Side-chain replacements in a nanobody against an ArsR/SmtB family transcription factor

The target is an ArsR/SmtB family transcription factor from Alphaproteobacteria.

Target sequence: MSSQPKIAGRTSTPMRPADPDPFLLSGLTAIADPTRLRILTALREGHEACREIEGYVGIHVSDLARVVAMTQPAVSQHLARLRQAGLVKVTRKGQYAYYLRDEGALARLRKAIATI

Starting nanobody, numbered sequentially like the target: EVQLVESGGGLVQTGGSLRLSCTASGSISNFILIGWYRQVPGTQYELVAGILLEVIPFYEDSVKGRFTISRDNAKNTLYLQMNSLKPEDTGMYYCAGFLKGETGFSWGQGTQVTVSS

Folding the sequences together gives this model.
């Protein structure tokens, strides 16, 4: 409802120089798999090719399974790991779930990698 | 560079069928997306049907159940089987695709489809 802005005179605890971004480890762990990299590549290429197609919301899990030549349950497990790390988004259209890359999250991961 | 050449257009009565063909000068599998676009003069191009990532067919809503996209890799040819044609399907049909590593689409010359009422 209403928020009261509070002007803090200072942030009380500076970030320790040796603390990594927690997202770096979770993101790297999620992409350290050949299948998950193939899924992310397919999602990027699909979005690039379909950028101007009205109503494009991503790729359904059964279609991703065909693209990467795996069963749908196996691909669903990989998508769950990517989603848990925040690297993909899901959009529901009727009873179907469609997946896209989270480009903001992937940009954050690229930035975090560059600090090491 | 891949050239796309369409054929199979023509004049047909409402309820009729046509089969469009698109032959590529190179491997059709180099396309991330390849499909059929149509345009009625004075309008925007409309994607009719396509194959994404070699295996994912998709269709514009108004043609679902009537049109079938397929391909023959040995002939580097993409097909569009158009059944139960309606006057609103009239237009210039283009084979077009997005090659891996490119920034834009490759387009064929177009083939006219005319559906008389």
């Amino acid at each position: 409802m209403s928020s009261q802005p509070k002007i803090a005179g200072r942030t009380s605890t500076p970030m320790r120089p040796a603390d990594p971004d927690p997202f770096l480890l979770s993101g790297l762990t999620a992409i350290a798999d050949p299948t998950r990299l193939r899924i992310l590549t397919a999602l990027r290429e699909g979005h690039e090719a379909c950028r101007e197609i009205e109503g494009y919301v991503g790729i359904h899990v059964s279609d991703l399974a065909r693209v990467v030549a795996m069963t749908q349950p196996a691909v669903s497990q990989h998508l769950a790991r990517l989603r848990q790390a925040g690297l993909v988004k899901v959009t529901r259209k009727g009873q179907y779930a469609y997946y896209l890359r989270d480009e903001g999250a992937l940009a954050r991961l690229r930035k975090a990698i560059a600090t090491i | 560079e891949v050239q796309l050449v369409e054929s199979g257009g023509g004049l047909v009565q409402t309820g009729g069928s046509l089969r469009l063909s698109c032959t590529a000068s190179g491997s059709i599998s180099n396309f991330i997306l390849i499909g059929w676009y149509r345009q009625v003069p004075g309008t925007q191009y409309e994607l009719v049907a396509g194959i994404l990532l070699e295996v994912i067919p998709f269709y514009e809503d108004s043609v679902k159940g009537r049109f079938t996209i397929s391909r023959d890799n040995a002939k580097n040819t993409l097909y569009l089987q158009m059944n139960s044609l309606k006057p609103e399907d009239t237009g210039m049909y283009y084979c077009a695709g997005f090659l891996k590593g490119e920034t834009g689409f490759s387009w064929g010359q177009g083939t006219q489809v005319t559906v008389s009422s």

Every structure and binding outcome described here comes from computation, and none from experiment.

The first mutant changed Phe105 to Val in the binder's CDR3. By the model's reckoning, it was a weaker binder than the starting design, which remained the current lead. The phenylalanine had only grazed target Ala49, yet with valine the complex could not be placed reliably. So slight a contact does not explain the loss.

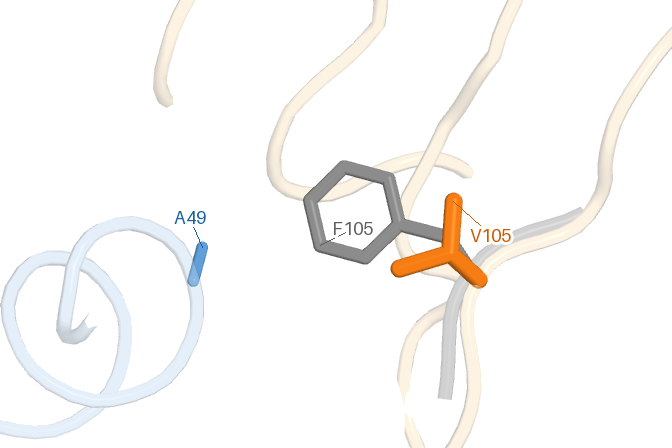
Phe105 to Val beside target Ala49, with the old side chain in gray, the new one in orange and the target in blue. Only one of the repeated predictions is pictured each time, with dashes for its possible hydrogen bonds; only those that persist from model to model count as bonds in the text.

Leu52 to Ile, in CDR2, was expected to weaken binding and was set aside. The leucine had rested against target Gly46 and Cys50, both helical, and the loop residue Tyr56. The mutant had no dependable binding mode. Isoleucine is just as large and hydrophobic but branches closer to the backbone, which suggests that shape mattered here.

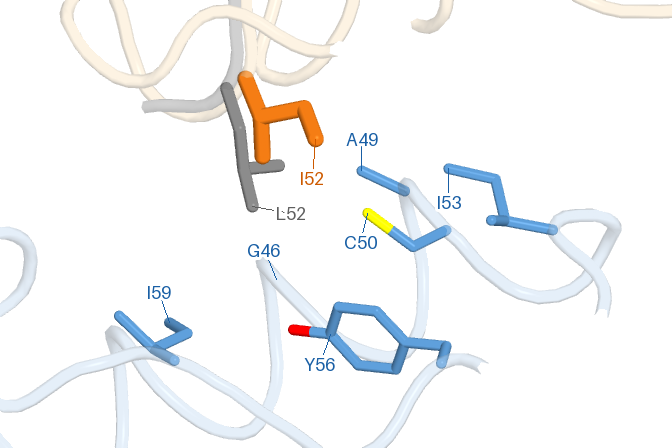
Leu52 to Ile among target Gly46, Ala49, Cys50, Ile53, Tyr56 and Ile59.

Leu52 to Phe made for a worse predicted binder, so leucine stayed. Again the model could not settle on a complex. A glycine in a helix leaves a shallow hollow for a neighboring side chain, and a rigid ring may have fitted the one at target Gly46 less well than leucine did.

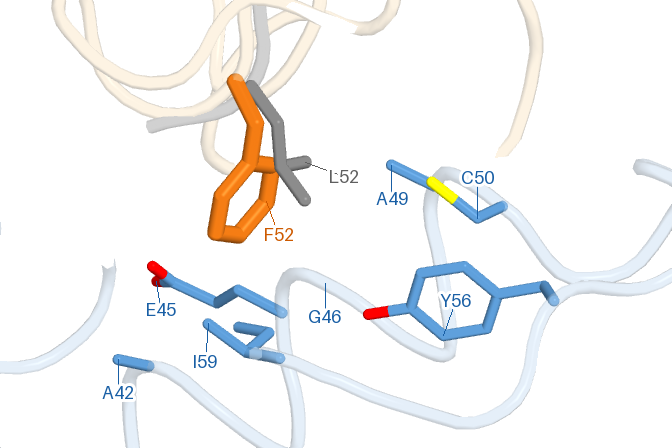
Leu52 to Phe, laid onto the earlier design's pose, near target Gly46, Ala49, Cys50 and Tyr56.

The Pro57 to Thr mutant, also in CDR2, was a stronger binder than the current lead in the prediction, and replaced it. Proline had brushed target Arg66, whereas threonine made no consistent contact, so the gain had no direct explanation at the interface. Removing the proline ring may have freed the backbone to seat its neighbors better.

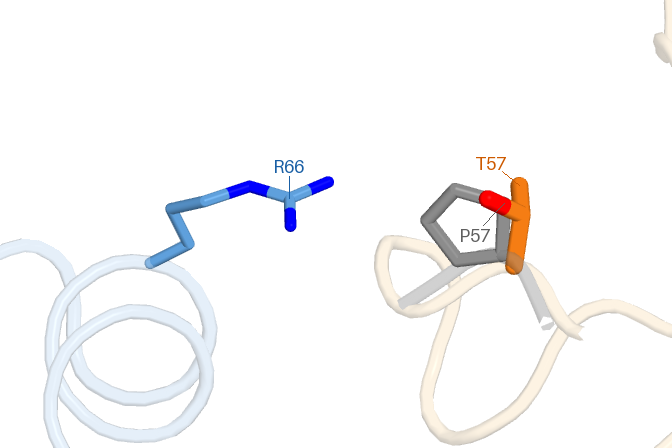
Pro57 to Thr near target Arg66.

Given Leu52 to Ala, the model expected greatly diminished binding, and the mutant was dropped. In the current lead, the leucine lay against target Gly46 and Cys50. Alanine's methyl group was probably too short to cover that surface, and no trustworthy arrangement of the two proteins emerged.

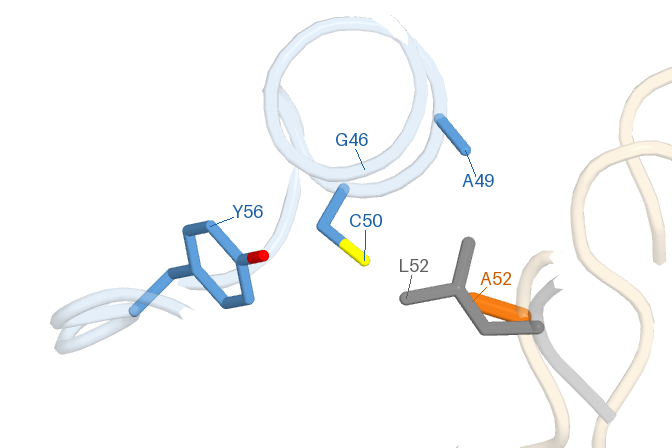
Leu52 to Ala facing target Gly46, Ala49, Cys50 and Tyr56.

The next mutant combined Ile56 to Val in CDR2 with Phe98 to Ile in CDR3. By the model's reckoning, it bound far more weakly than the current lead, and neither replacement was kept. Ile56 had nestled among target Ile59, Asp63 and Val67, while Phe98 had covered Ala49. Both side chains became smaller and the binder's position became uncertain, but the loss could not be assigned to either alone.

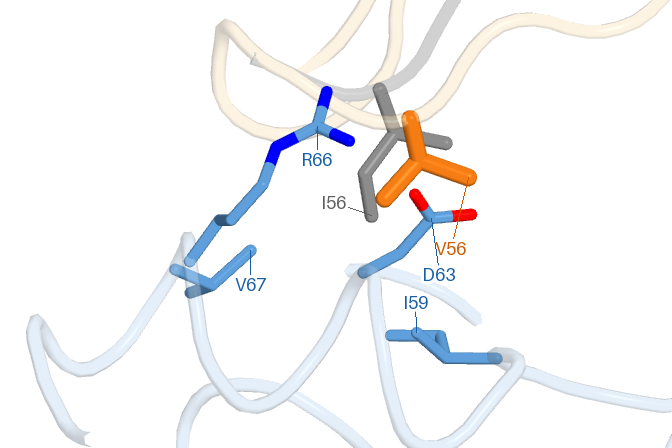
Ile56 to Val among target Ile59, Asp63, Arg66 and Val67.

Leu53 to Asp, in CDR2, was expected to weaken binding greatly and was discarded. The leucine had bridged target Ala42 and Val67, nonpolar residues on helices, and the mutant yielded no reliable complex. Burying a carboxylate against such a surface costs its hydration with nothing in return, and nearby target Glu45 may have added repulsion.

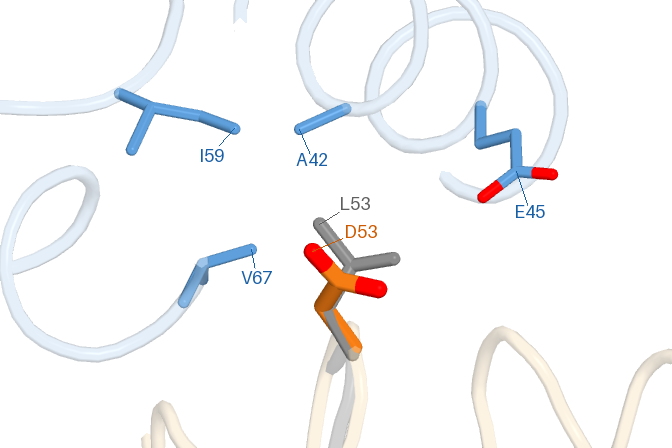
Leu53 to Asp, laid onto the earlier design's pose, near target Ala42, Glu45, Ile59 and Val67.

Ile56 to Thr made for a much worse predicted binder, and isoleucine was retained. The model could no longer dock the nanobody with confidence. Threonine keeps isoleucine's branching but is shorter and carries a hydroxyl, so this single replacement suggested that the site beside target Ile59, Asp63 and Val67 needed nonpolar bulk, despite the aspartate.

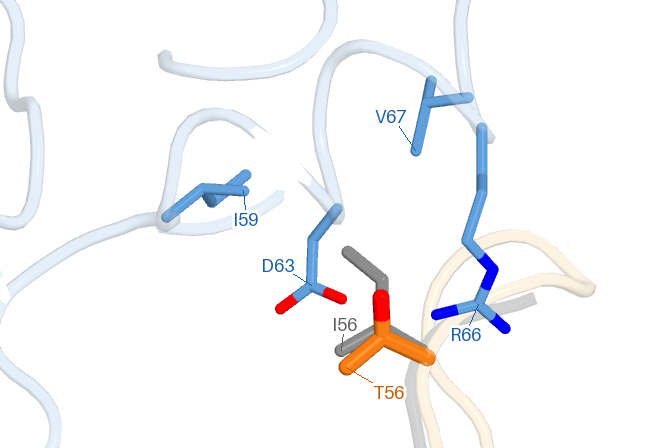
Ile56 to Thr, laid onto the earlier design's pose, with target Ile59, Asp63, Arg66 and Val67.

A mutant carrying Ile32 to Leu in CDR1 and Phe105 to Tyr in CDR3 was predicted to be a stronger binder than the current lead, and both replacements went forward. Ile32 had touched target Glu45 and Ala49, and leucine kept only the Glu45 contact. Tyrosine turned a glancing contact with Ala49 into a hydrogen bond to that residue's backbone, something phenylalanine's side chain cannot offer. The bond was a plausible contributor, but neither replacement was tested alone.

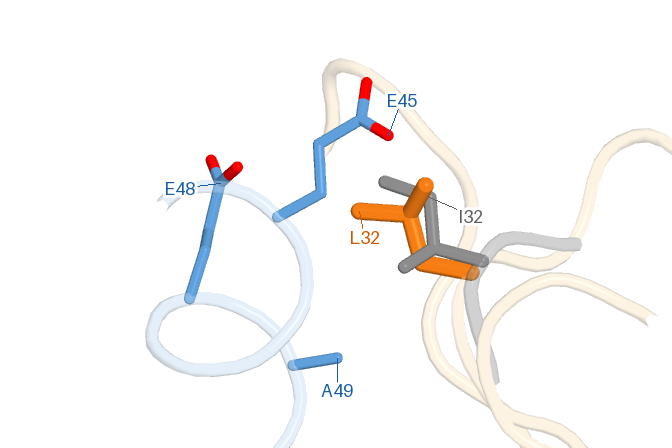
Ile32 to Leu beside target Glu45, Glu48 and Ala49.

Given Ile56 to Ala together with Phe98 to Met, the model expected sharply diminished binding, so the current lead stood. Ile56 had filled the site at target Ile59, Asp63 and Val67, and Phe98 now lay across Glu48 as well as Ala49. The mutant had no well-defined placement. Losing bulk at position 56 would fit the threonine result, although the methionine could have contributed.

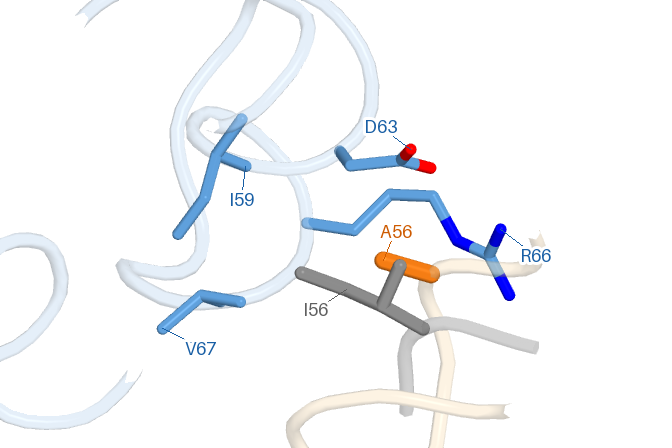
Ile56 to Ala facing target Ile59, Asp63, Arg66 and Val67.

By the model's reckoning, the Lys100 to Arg mutant in CDR3 was a stronger binder, and it became the current lead. Both residues formed a salt bridge with target Glu45, so the kind of contact did not change. Arginine reaches slightly farther, and its flat guanidinium group can meet both oxygens of a carboxylate, which may have made a better version of the same pairing.

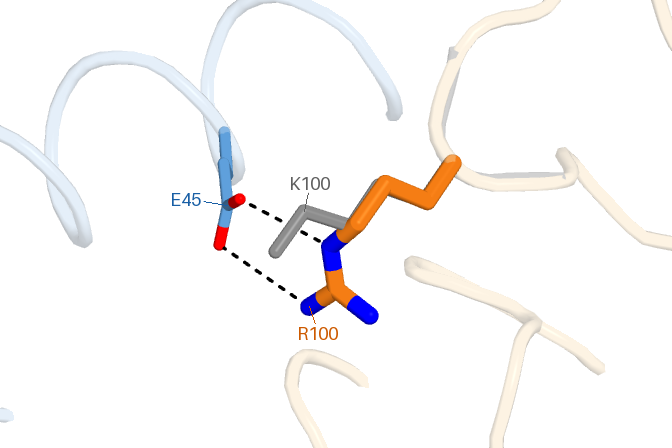
Lys100 to Arg opposite target Glu45.

Phe58 to Met, in CDR2, was expected to improve binding and was carried forward. Phe58 had leaned on target Ile53 in the starting design but had no lasting contact in the current lead. Methionine settled against target Cys50, which binder Leu52 also touched. Its flexible, nonpolar chain probably reached a surface that the stiff ring could not.

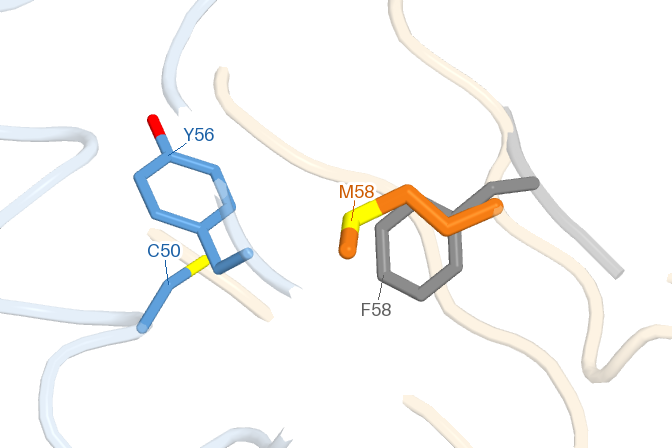
Phe58 to Met near target Cys50 and Tyr56.

Tyr105 to Ser made for an essentially unchanged binder in the prediction, and the current lead kept its tyrosine. Serine lost the hydrogen bond to the backbone of target Ala49 and found no other regular partner. That bond was evidently dispensable in this background, a reason for caution in crediting it with the earlier gain. Nor could small size alone account for the earlier loss with valine.

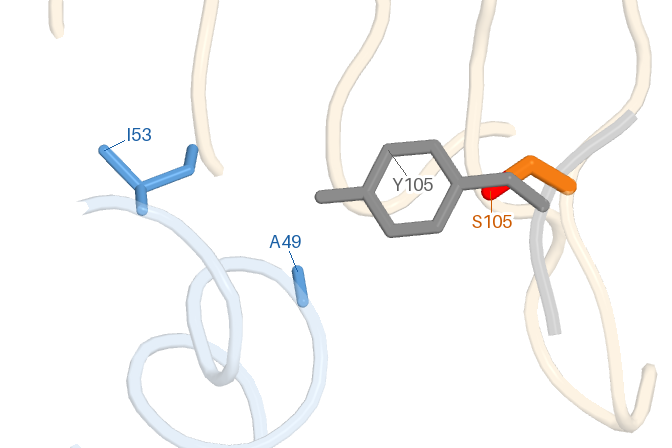
Tyr105 to Ser near target Ala49 and Ile53.

The Val55 to Gly mutant in CDR2 was modelled as a weaker binder than the current lead and was not kept. Valine had pressed against target Arg66 and Val67 while its backbone made a hydrogen bond to Arg66. Glycine retained only a faint contact with Arg66. Removing the side chain probably both gave up the packing and loosened the backbone that made the bond.

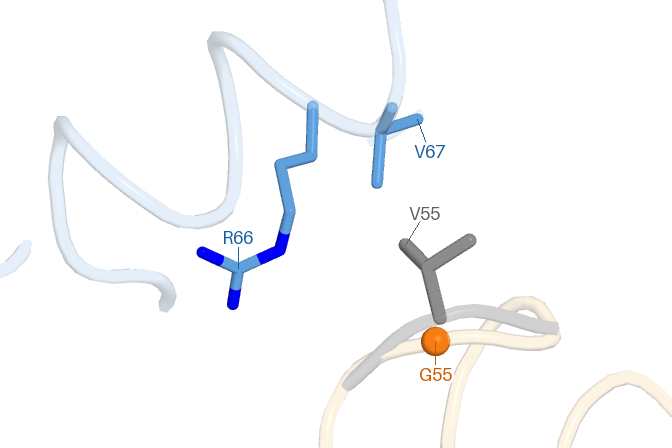
Val55 to Gly beside target Arg66 and Val67.

Given Leu52 to Val together with Arg100 to Asn, the model expected much diminished binding, and both were rejected. Valine still met target Cys50 but no longer reached Gly46, and the short, neutral asparagine lost the salt bridge to Glu45. Elsewhere, binder Met58 came off Cys50 and binder Leu53 gained a contact with Glu45. Either the poorer packing or the lost charge could have been costly, and this mutant did not separate them.

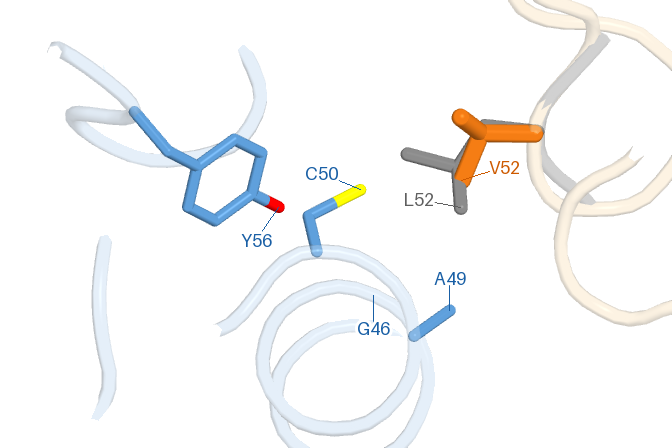
Leu52 to Val facing target Gly46, Ala49, Cys50 and Tyr56.

Phe98 to Lys was paired with Glu102 to Ala, both in CDR3. By the model's reckoning, this mutant was a stronger binder than the current lead, and it took over. Phenylalanine had merely lain on target Glu48 and Ala49, whereas lysine kept the Ala49 contact and formed a salt bridge with Glu48. Glu102 had lacked a stable partner, and alanine lightly touched Glu48, which binder Leu32 now contacted too. Adding a positive charge and removing a negative one both plausibly suited this acidic helix, but their shares of the gain were unknown.

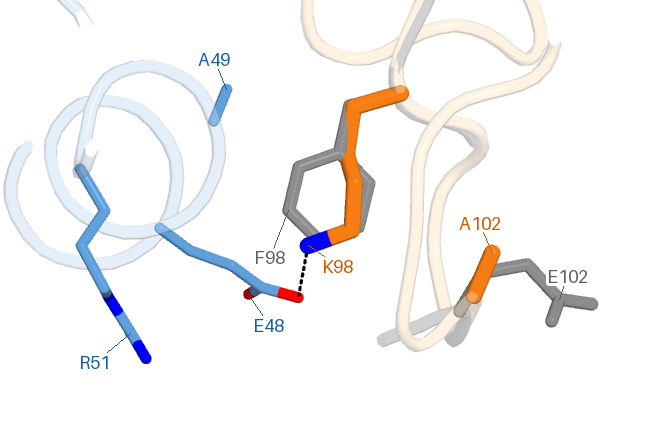
Phe98 to Lys and Glu102 to Ala near target Glu48, Ala49 and Arg51.

Leu52 to Asn with Tyr105 to Phe was expected to weaken binding severely, and the current lead was unchanged. Asparagine only skimmed target Gly46, Ala49, Cys50 and Tyr56, while binder Leu53 picked up a contact with Gly46. Phenylalanine gave up the hydrogen bond to the Ala49 backbone. Since serine had lost that bond at no apparent cost, the polar amide at position 52 was the likelier cause, though it was not tested alone.

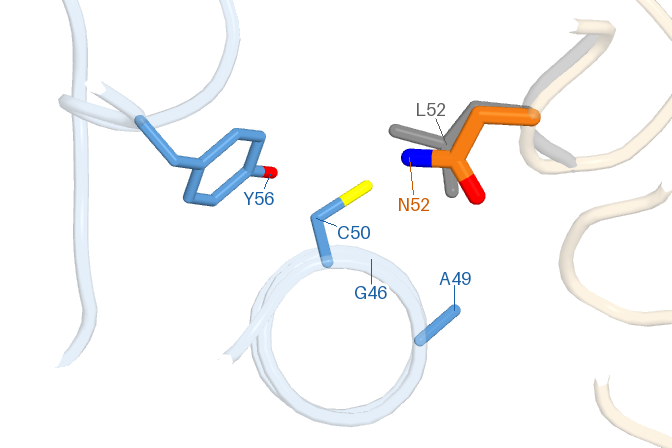
Leu52 to Asn among target Gly46, Ala49, Cys50 and Tyr56.

Leu52 to Val, this time alone, made for a worse predicted binder and was not adopted. Valine again kept target Cys50 and lost Gly46, which binder Leu53 then touched. The effects spread: binder Met58 moved from Cys50 to target Ile53, Lys98 lost its salt bridge with Glu48, and Tyr105 lost its bond to Ala49. Leu52 thus seemed to help position CDR3 as well as its own loop. The loss was milder than when Arg100 to Asn accompanied it, hinting that the arginine mattered, although the backgrounds differed.

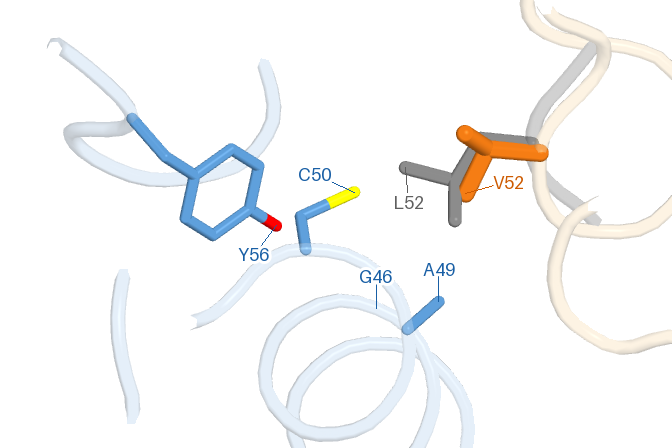
Leu52 to Val beside target Gly46, Ala49, Cys50 and Tyr56.

The mutant with Leu32 to Arg and Leu52 to Ser was a far weaker binder than the current lead in the prediction, and was set aside. Leu32 had spanned target Glu45, Glu48 and Ala49, but arginine touched only Ala49 and paired with neither glutamate. Serine lost Gly46, which binder Leu53 took up, and scarcely met Cys50. Binder Lys98 traded its salt bridge with Glu48 for one with target Glu52 and a hydrogen bond to the Glu48 backbone, while Tyr105 lost its bond to Ala49. A small polar residue at position 52 could explain the loss, leaving the arginine's own effect unresolved.

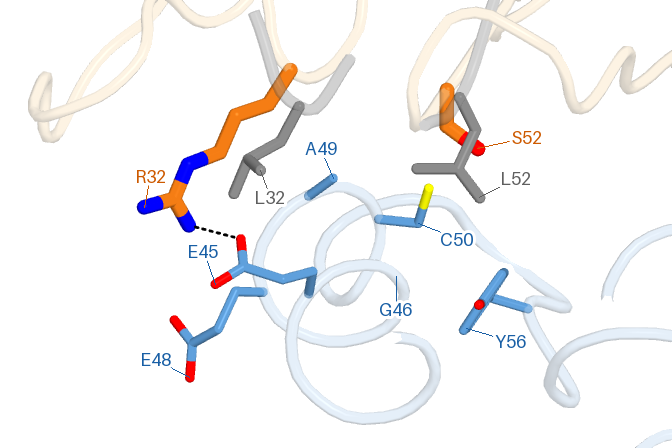
Leu32 to Arg and Leu52 to Ser near target Glu45, Gly46, Glu48, Ala49, Cys50 and Tyr56.

The best design overall was the lead established by Phe98 to Lys and Glu102 to Ala. It also carried Ile32 to Leu, Pro57 to Thr, Phe58 to Met, Lys100 to Arg and Phe105 to Tyr. It was predicted to bind far better than the starting nanobody, with a confidently modelled interface.

Final sequence: EVQLVESGGGLVQTGGSLRLSCTASGSISNFLLIGWYRQVPGTQYELVAGILLEVITMYEDSVKGRFTISRDNAKNTLYLQMNSLKPEDTGMYYCAGKLRGATGYSWGQGTQVTVSS

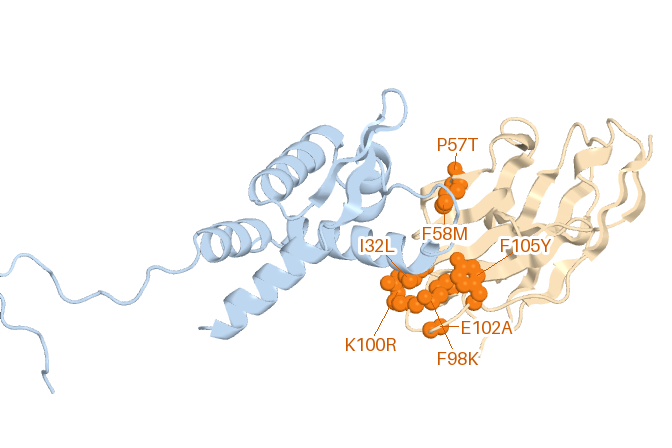
The final complex, with the target in pale blue, the binder in pale orange and the side chains that differ from the start as orange spheres.

Against this target, the predictions favored a closely fitted hydrophobic CDR2. Binder position 52 needed leucine over target Gly46 and Cys50, and every mutant that changed it fared worse. Leu53 belonged against target Ala42 and Val67, Ile56 against Ile59, Asp63 and Val67, and Val55 against Arg66 and Val67. Flexible methionine was preferred to phenylalanine at position 58, and threonine to proline at 57. Binder Leu33 on target Ala49 and framework Leu47 on target Ile53 also contributed contacts but were never varied.

In CDR3, the predictions favored long, positively charged side chains facing the target's acidic helix: Arg100 at Glu45 and, tested only together with Ala102, Lys98 at Glu48. Binder Leu32 lay along the same helix, where arginine found no acidic partner, and position 105 accepted tyrosine or serine about equally. The changes to avoid, as modelled, were reshaping Leu52, stripping the side chain from Val55, and putting shorter, polar or charged residues at positions 52, 53 and 56.